# Fitting a minibinder to an AfsR/SARP regulator

How do you cover a protein surface where greasy side chains, polar groups and charges lie close together? Burying the greasy parts pays, but any polar group that loses its water needs a new partner. Our site belongs to an AfsR/SARP family transcriptional regulator from Micromonospora, and our binder is a helical miniprotein of 85 residues.

Target: MGTPKQQLVLVMLALHGGRVVTTDALVDELWPEQPPRSAVANVRTYAGNLRRAFERQNGPTIVRLPGGYRIDLTDE

Starting binder: DQYEKIAALIRRIARRFRRLPADDEETTKYLKKQIDVLELLKDLVAPSASADDDDDDAEDRRYLYNVIKEAIEELKEIRRRRRRR

Computed backbone of the complex, before any changes:
Amino acid sequence: MGTPKQQLVLVMLALHGGRVVTTDALVDELWPEQPPRSAVANVRTYAGNLRRAFERQNGPTIVRLPGGYRIDLTDE
Amino acid sequence: DQYEKIAALIRRIARRFRRLPADDEETTKYLKKQIDVLELLKDLVAPSASADDDDDDAEDRRYLYNVIKEAIEELKEIRRRRRRR
């Protein structure tokens, strides 16, 4: 079950190759013109859903940091 | 609208790997992990077994599923060529 916005978060993280993507960058990509007041909370929810889905499928880890998120694409 | 943006980003991932140097084991591990991510995304957009669950998004999900499938095949082909060398 993935909404288009949740899927966009995943692809943004994957495109950046494990580098940190800022929360502001994710918000801007998801809502190019006028984000909702809940945009930051929505991004956190999308990242959390993705993290849990990957844990169930033994997939890569999504790391939450003070400034944003990254997907851990390294084995070490 | 959002589906097309996602598709464009997925195509960028595939193009990025065509341009990367094929010279080291870290690049090979990165390629494998990208394939794993795309496989999980494909599972997230896969058509429901129930017809009623997909009615508003079915065409868009099918389109995105095919874009992801093509990107995975391209990355696997790149990976295959590198392992031969």

Every structure and every shift in binding here comes from computation, not experiment. Each design is made from, and compared with, the best so far, which we call the reference.

## 1. Y30F

Problem: Y30, on the binder's second helix, rests against target G17 and L73. Where does Y30F land relative to the starting reference?

Solution: On par in predicted binding, so we keep tyrosine. Phenylalanine touches the same residues, which suggests that the hydroxyl adds little.

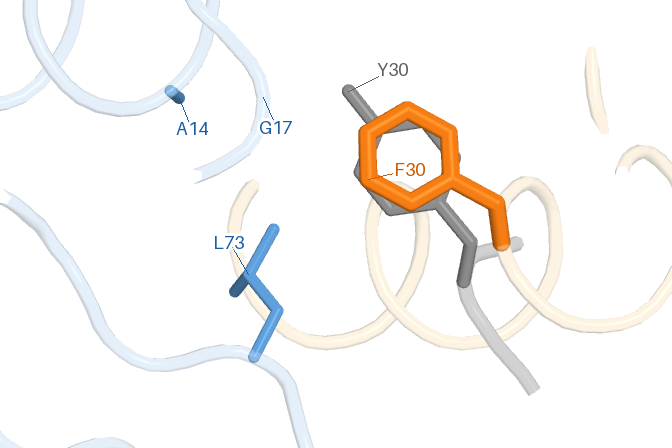
Y30F, with the old side chain in gray, the new one in orange, and target A14, G17 and L73 in blue. The close-ups each come from a single predicted structure, whose polar contacts are dashed; some don't hold up in repeat predictions, and the text doesn't count them.

## 2. Q2D

Problem: Q2, at the start of the binder's first helix, touches target P4 and hydrogen-bonds to the backbone of target L30. Is Q2D favourable or unfavourable?

Solution: Favourable, the prediction says, and it becomes the reference. Aspartate keeps the P4 contact and trades the hydrogen bond for packing and a salt bridge with target K5. Meanwhile the binder's own K5 loses its salt bridge to target E29. The new charge pair apparently outweighs both losses.

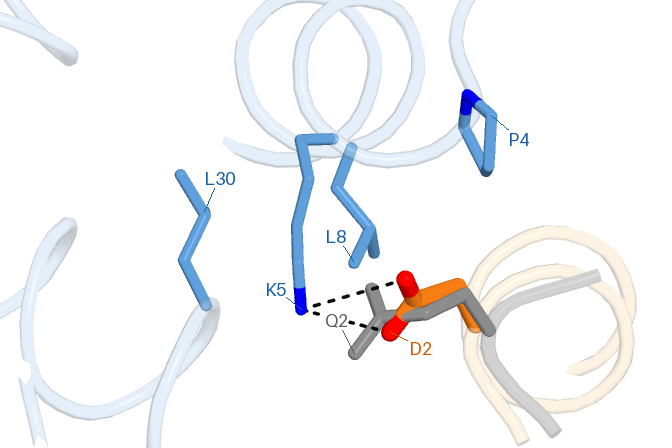
Q2D beside target P4, K5, L8 and L30.

## 3. T27S + K29R

Problem: On the binder's second helix, T27 has no lasting target contact, while K29 forms a salt bridge with target E76. Can we make T27S + K29R without losing binding?

Solution: Yes, binding is expected to hold steady, and the reference stands. Serine also stays clear of the target, and arginine gives up the bridge and only grazes target D75. That bridge seems dispensable.

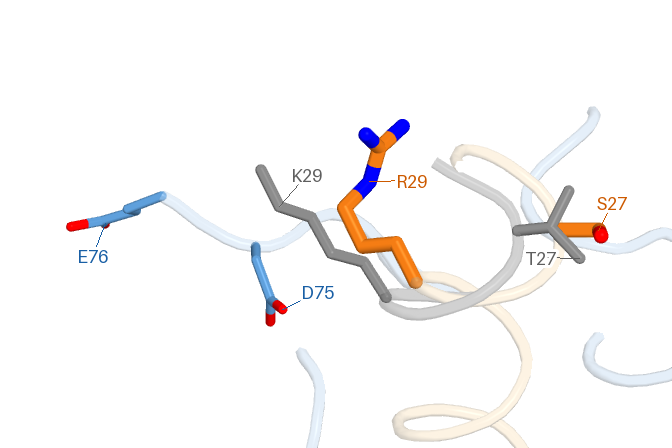
T27S + K29R, with target D75 and E76.

## 4. R12K

Problem: R12, on the binder's first helix, leans on target L15. After R12K, is binding up, down or flat?

Solution: Flat, as modelled, so arginine stays. Lysine meets L15 too, probably because either side chain offers a hydrocarbon stem for leucine to lie against.

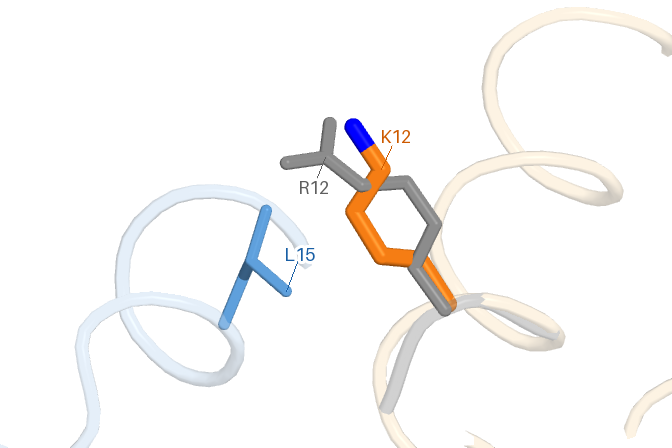
R12K next to target L15.

## 5. I10V

Problem: I10, also on the binder's first helix, contacts target V11. Does I10V improve binding, or is it a liability?

Solution: It improves predicted binding and joins D2 in the reference. Valine, one carbon smaller, still touches V11, so the contacts do not explain the gain.

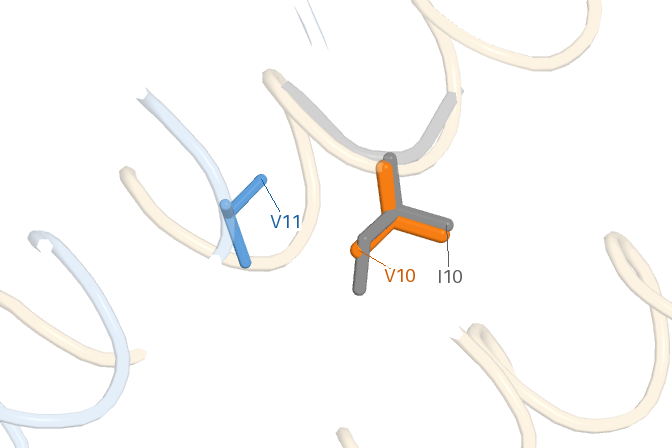
I10V next to target V11.

## 6. I13E

Problem: One turn along, binder I13 sits against target A14 and L15. How does I13E stack up against the reference?

Solution: Far behind it in the prediction, and we discard it. Glutamate keeps L15 but loses A14. Binder R12 and R16 also let go of L15, and binder D2 leaves target L8, although binder L44 gains target M1. The likely trouble is a charge on a nonpolar patch, where it sheds water without finding a partner.

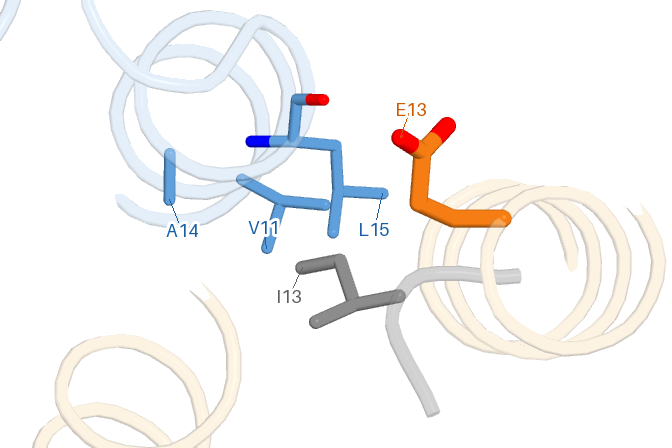
I13E with target V11, A14 and L15.

## 7. I13V

Problem: Return to binder I13 and its target partners, A14 and L15. Where does I13V land relative to the reference?

Solution: Below it in computed binding, so isoleucine remains. Valine reaches L15 but not A14. Being nonpolar is apparently not enough here: the side chain also needs the size to span both residues. Notice that the same trim is predicted to help at binder position 10.

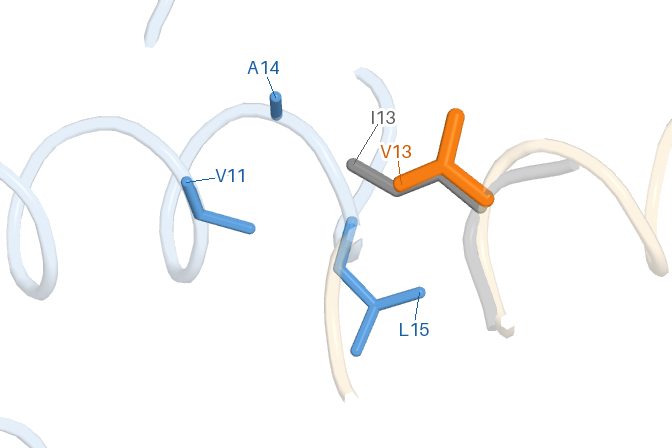
I13V with target V11, A14 and L15.

## 8. R16Q

Problem: R16, late in the binder's first helix, hydrogen-bonds to the backbone of target L15. Is R16Q favourable or unfavourable?

Solution: Neither; it is predicted to be neutral and is not adopted. Glutamine makes the same backbone bond, suggesting that a hydrogen-bond donor can serve here without a positive charge.

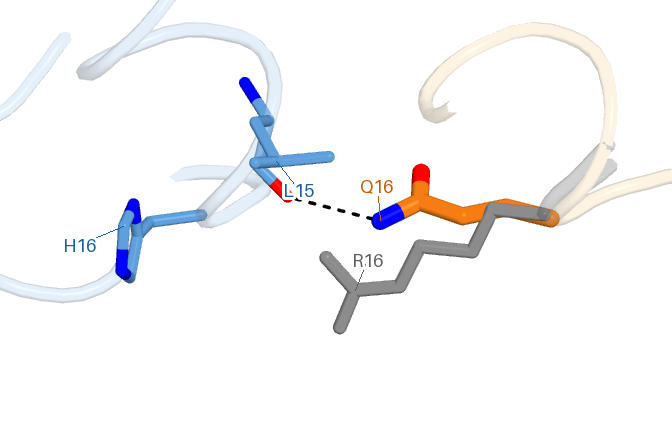
R16Q near target L15 and H16.

## 9. Y30E

Problem: In the current reference, binder Y30 lies against target L73 and T74. Can we make Y30E without giving up binding?

Solution: Yes, predicted binding holds, though with no gain we retain tyrosine. Glutamate touches only L73, binder Q34 picks up L73 as well, and binder R16 loses its bond to target L15. Position 30 may be exposed enough for a charge to stay hydrated.

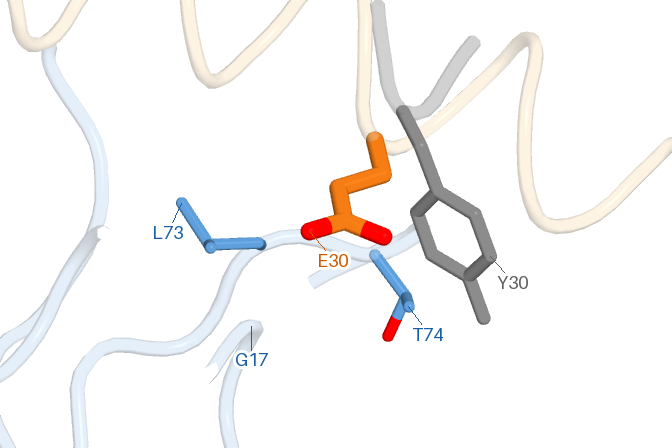
Y30E with target G17, L73 and T74.

## 10. R16Y

Problem: Binder R16 still holds the backbone of target L15 in the reference. Up, down or flat after R16Y?

Solution: Down, by the prediction, so we keep arginine. Tyrosine finds no stable contact with the target; perhaps its rigid ring cannot place a donor where flexible arginine and glutamine can. The missing bond may be only part of the reason, since design 9 loses it and stays level.

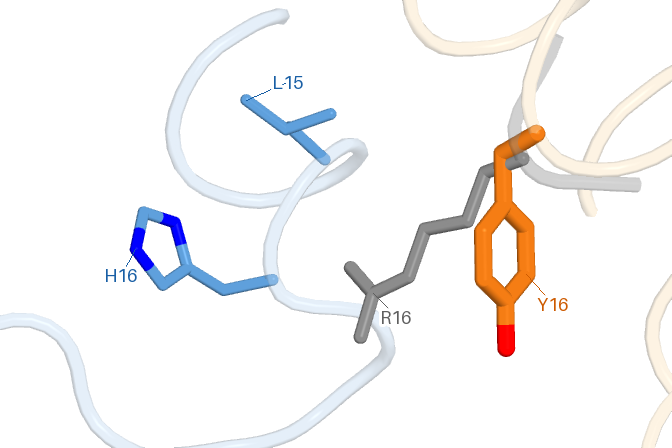
R16Y near target L15 and H16.

## 11. L44S

Problem: L44, on the binder's second helix, only brushes target M1, G2, Q7, L10 and L50. Is L44S an improvement or a liability?

Solution: A predicted improvement, and it enters the reference. Serine settles against M1 and hydrogen-bonds to Q7, while binder R16 gains packing with target L15. A small polar group plausibly suits this spot better than a bulky leucine that never fits snugly.

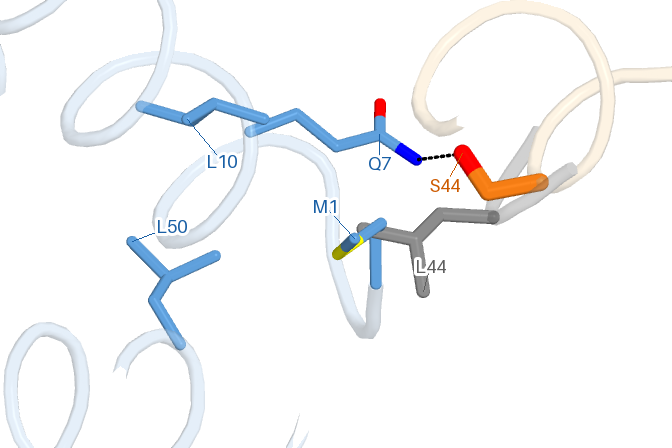
L44S among target M1, Q7, L10 and L50.

## 12. K5E + L64K

Problem: Binder K5, on the first helix, touches target L8 and hydrogen-bonds to the backbone of target E29. Binder L64, on the third, grazes target Q7. How does K5E + L64K compare with the reference?

Solution: Far behind in the prediction, and both swaps are dropped. The binder cannot be placed reliably on the target, leaving no new contacts to read. Glutamate might repel E29, or lysine might disturb the binder's own helix packing; this design cannot separate the two.

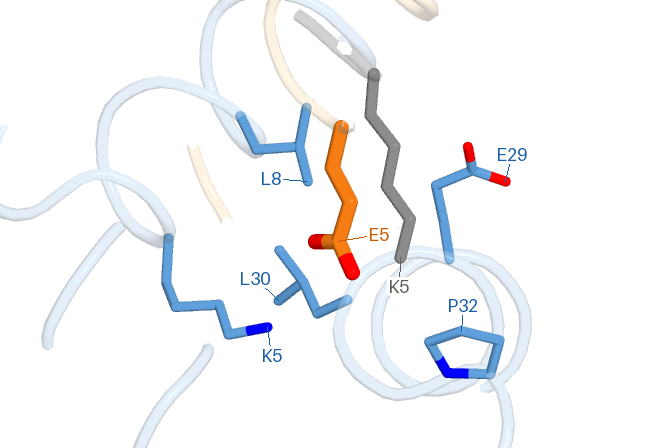
The binder's K5E swap, with target K5, L8, E29, L30 and P32.

## 13. Y3I + K29R

Problem: Binder Y3, on the first helix, rests on target P4, and binder K29 now lies against target E76. Where does Y3I + K29R land?

Solution: On par with the reference, as computed, so neither swap is kept. Isoleucine still covers P4, arginine shifts to target D75, and binder L41 gains target M1. The proline seems content with a nonpolar neighbour, aromatic or not.

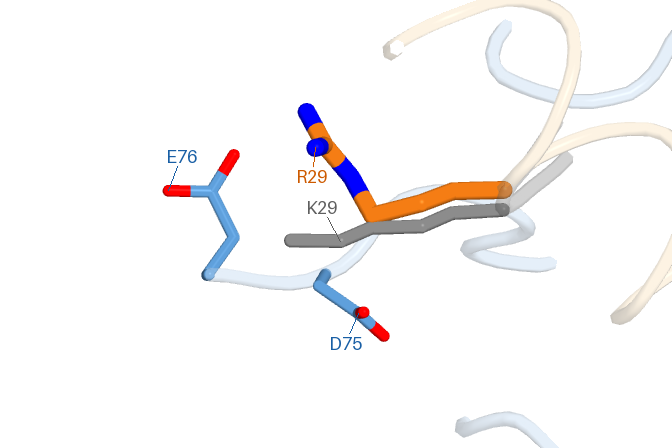
The K29R swap of this pair, with target D75 and E76.

## 14. K29R

Problem: Now change only binder K29, the neighbour of target E76. Is K29R favourable or unfavourable?

Solution: Neither; the modelled effect is neutral, and the reference is unchanged. Arginine forms a salt bridge with target D75 but leaves E76. Exchanging one acidic neighbour for another may bring little, especially where water screens the charges.

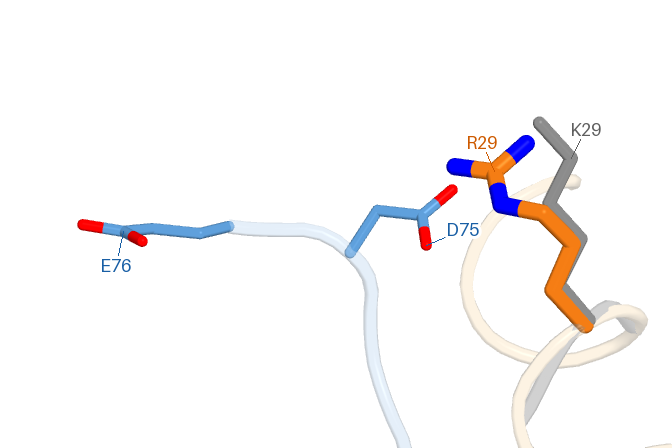
K29R alone, with target D75 and E76.

## 15. Y30Q + L64I

Problem: Binder Y30 contacts target L73 and T74, and binder L64 just reaches target Q7. Can we make Y30Q + L64I without sacrificing binding?

Solution: Yes, binding is expected to stay level, and the reference stays too. Glutamine only skims L73 and T74, and isoleucine has no lasting target contact. Binder I6 and R16 lose their packing against target V11 and L15, respectively. The contacts do not explain why these losses cost so little.

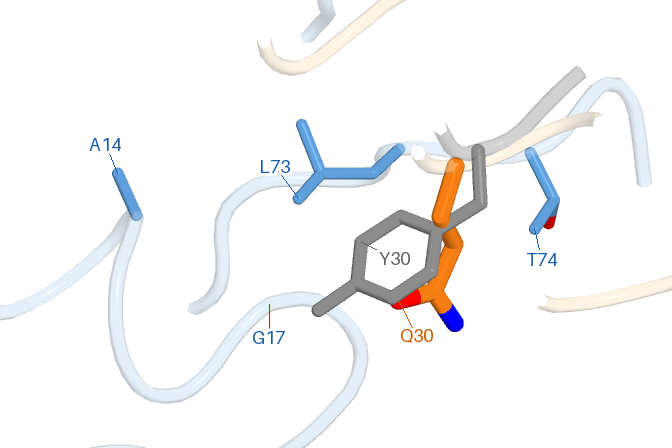
Y30Q with target A14, G17, L73 and T74.

## 16. K5Q

Problem: Binder K5 meets target L8 and the backbone of target E29. Does K5Q send binding up, send it down or leave it flat?

Solution: Flat in the prediction, so lysine remains. Glutamine preserves both contacts and adds a hydrogen bond to E29, while binder R16 loses its packing on target L15. A positive charge thus appears unnecessary here, and its loss alone is unlikely to explain design 12.

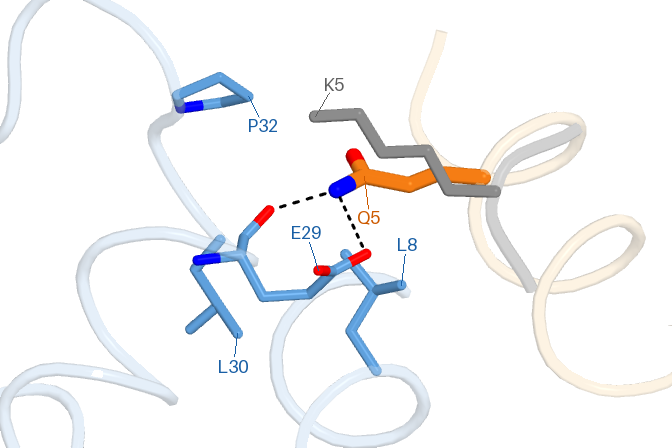
K5Q with target L8, E29, L30 and P32.

## 17. L64H

Problem: Binder L64 makes only glancing contact with target Q7. Does L64H help, or is it a liability?

Solution: It is a predicted liability, and we set it aside. Histidine has no steady hold on the target, and packing is lost between binder I6 and target V11, and between binder R16 and target L15. Design 15 loses those too and stays level, so the cause may lie within the binder, whose fold could prefer an aliphatic residue here.

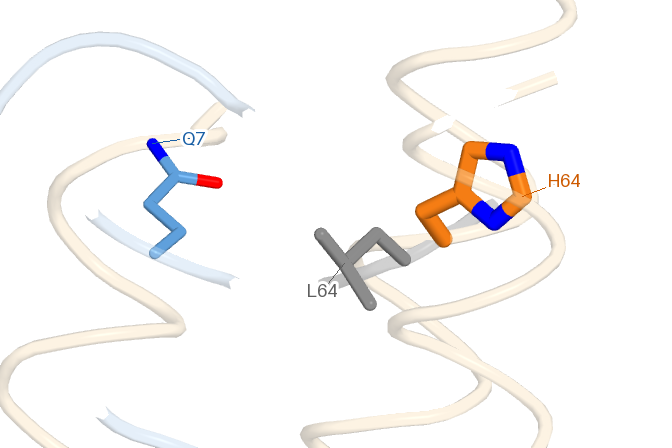
L64H with target Q7.

## 18. E26R + K29R

Problem: On the binder's second helix, E26 brushes target T74 and K29 touches target E76. How does E26R + K29R stack up against the reference?

Solution: Ahead of it in predicted binding, and both swaps are kept. R26 forms a salt bridge with E76, and R29 another with target D75. Because K29R alone is neutral, the gain probably depends on E26R, which reverses a negative charge near this acidic tail. Whether it also needs R29 is untested.

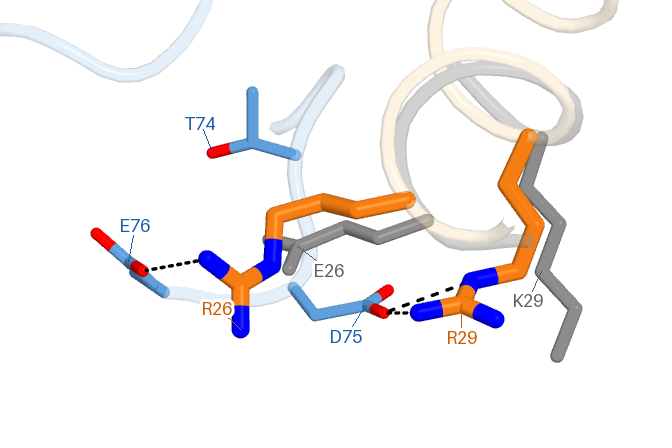
E26R + K29R with target T74, D75 and E76.

## What this target wants from a binder

The best design carries Q2D + I10V + E26R + K29R + L44S. It is predicted to bind far better than the start, with a confidently modelled interface.

Final binder: DDYEKIAALVRRIARRFRRLPADDERTTRYLKKQIDVLELLKDSVAPSASADDDDDDAEDRRYLYNVIKEAIEELKEIRRRRRRR

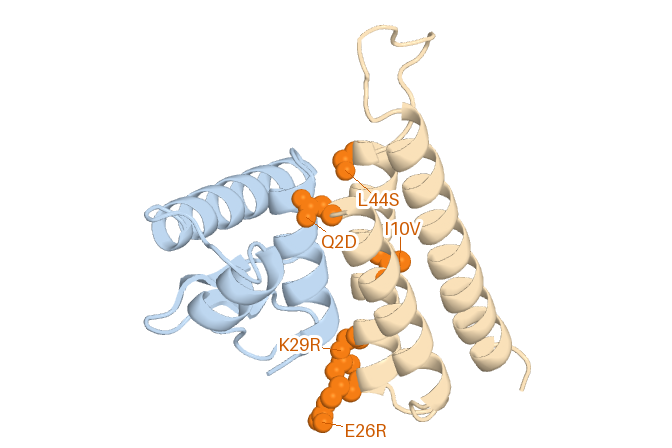
The final complex, with the target in pale blue, the binder in pale orange and the side chains changed from the start as orange spheres.

The predictions favor a nonpolar centre carried by two helices. On the first, binder I6, L9 and I13 cover the target helix running from P4 to L15, and position 13 does best with isoleucine among the residues tried. On the second, binder V37, L40 and L41 cover a patch including target L10, F54 and P60, while binder Q34 bonds to the backbone of target A14. Of these positions only 13 is varied, so the others' roles rest on modelled contacts.

Around that centre, the predictions favor complementary charges: aspartate at binder position 2 for target K5, and arginines at 26 and 29 for target E76 and D75. They also prefer the smaller valine at binder position 10 and serine at 44, although the final model shows neither a steady V10 contact nor serine's bond to target Q7. Binder positions 5 and 16 suit flexible hydrogen-bond donors, while 3, 12 and 30 tolerate the swaps tried.

They argue against glutamate or a shorter side chain at binder position 13, tyrosine at 16, histidine at 64, and the combination K5E + L64K.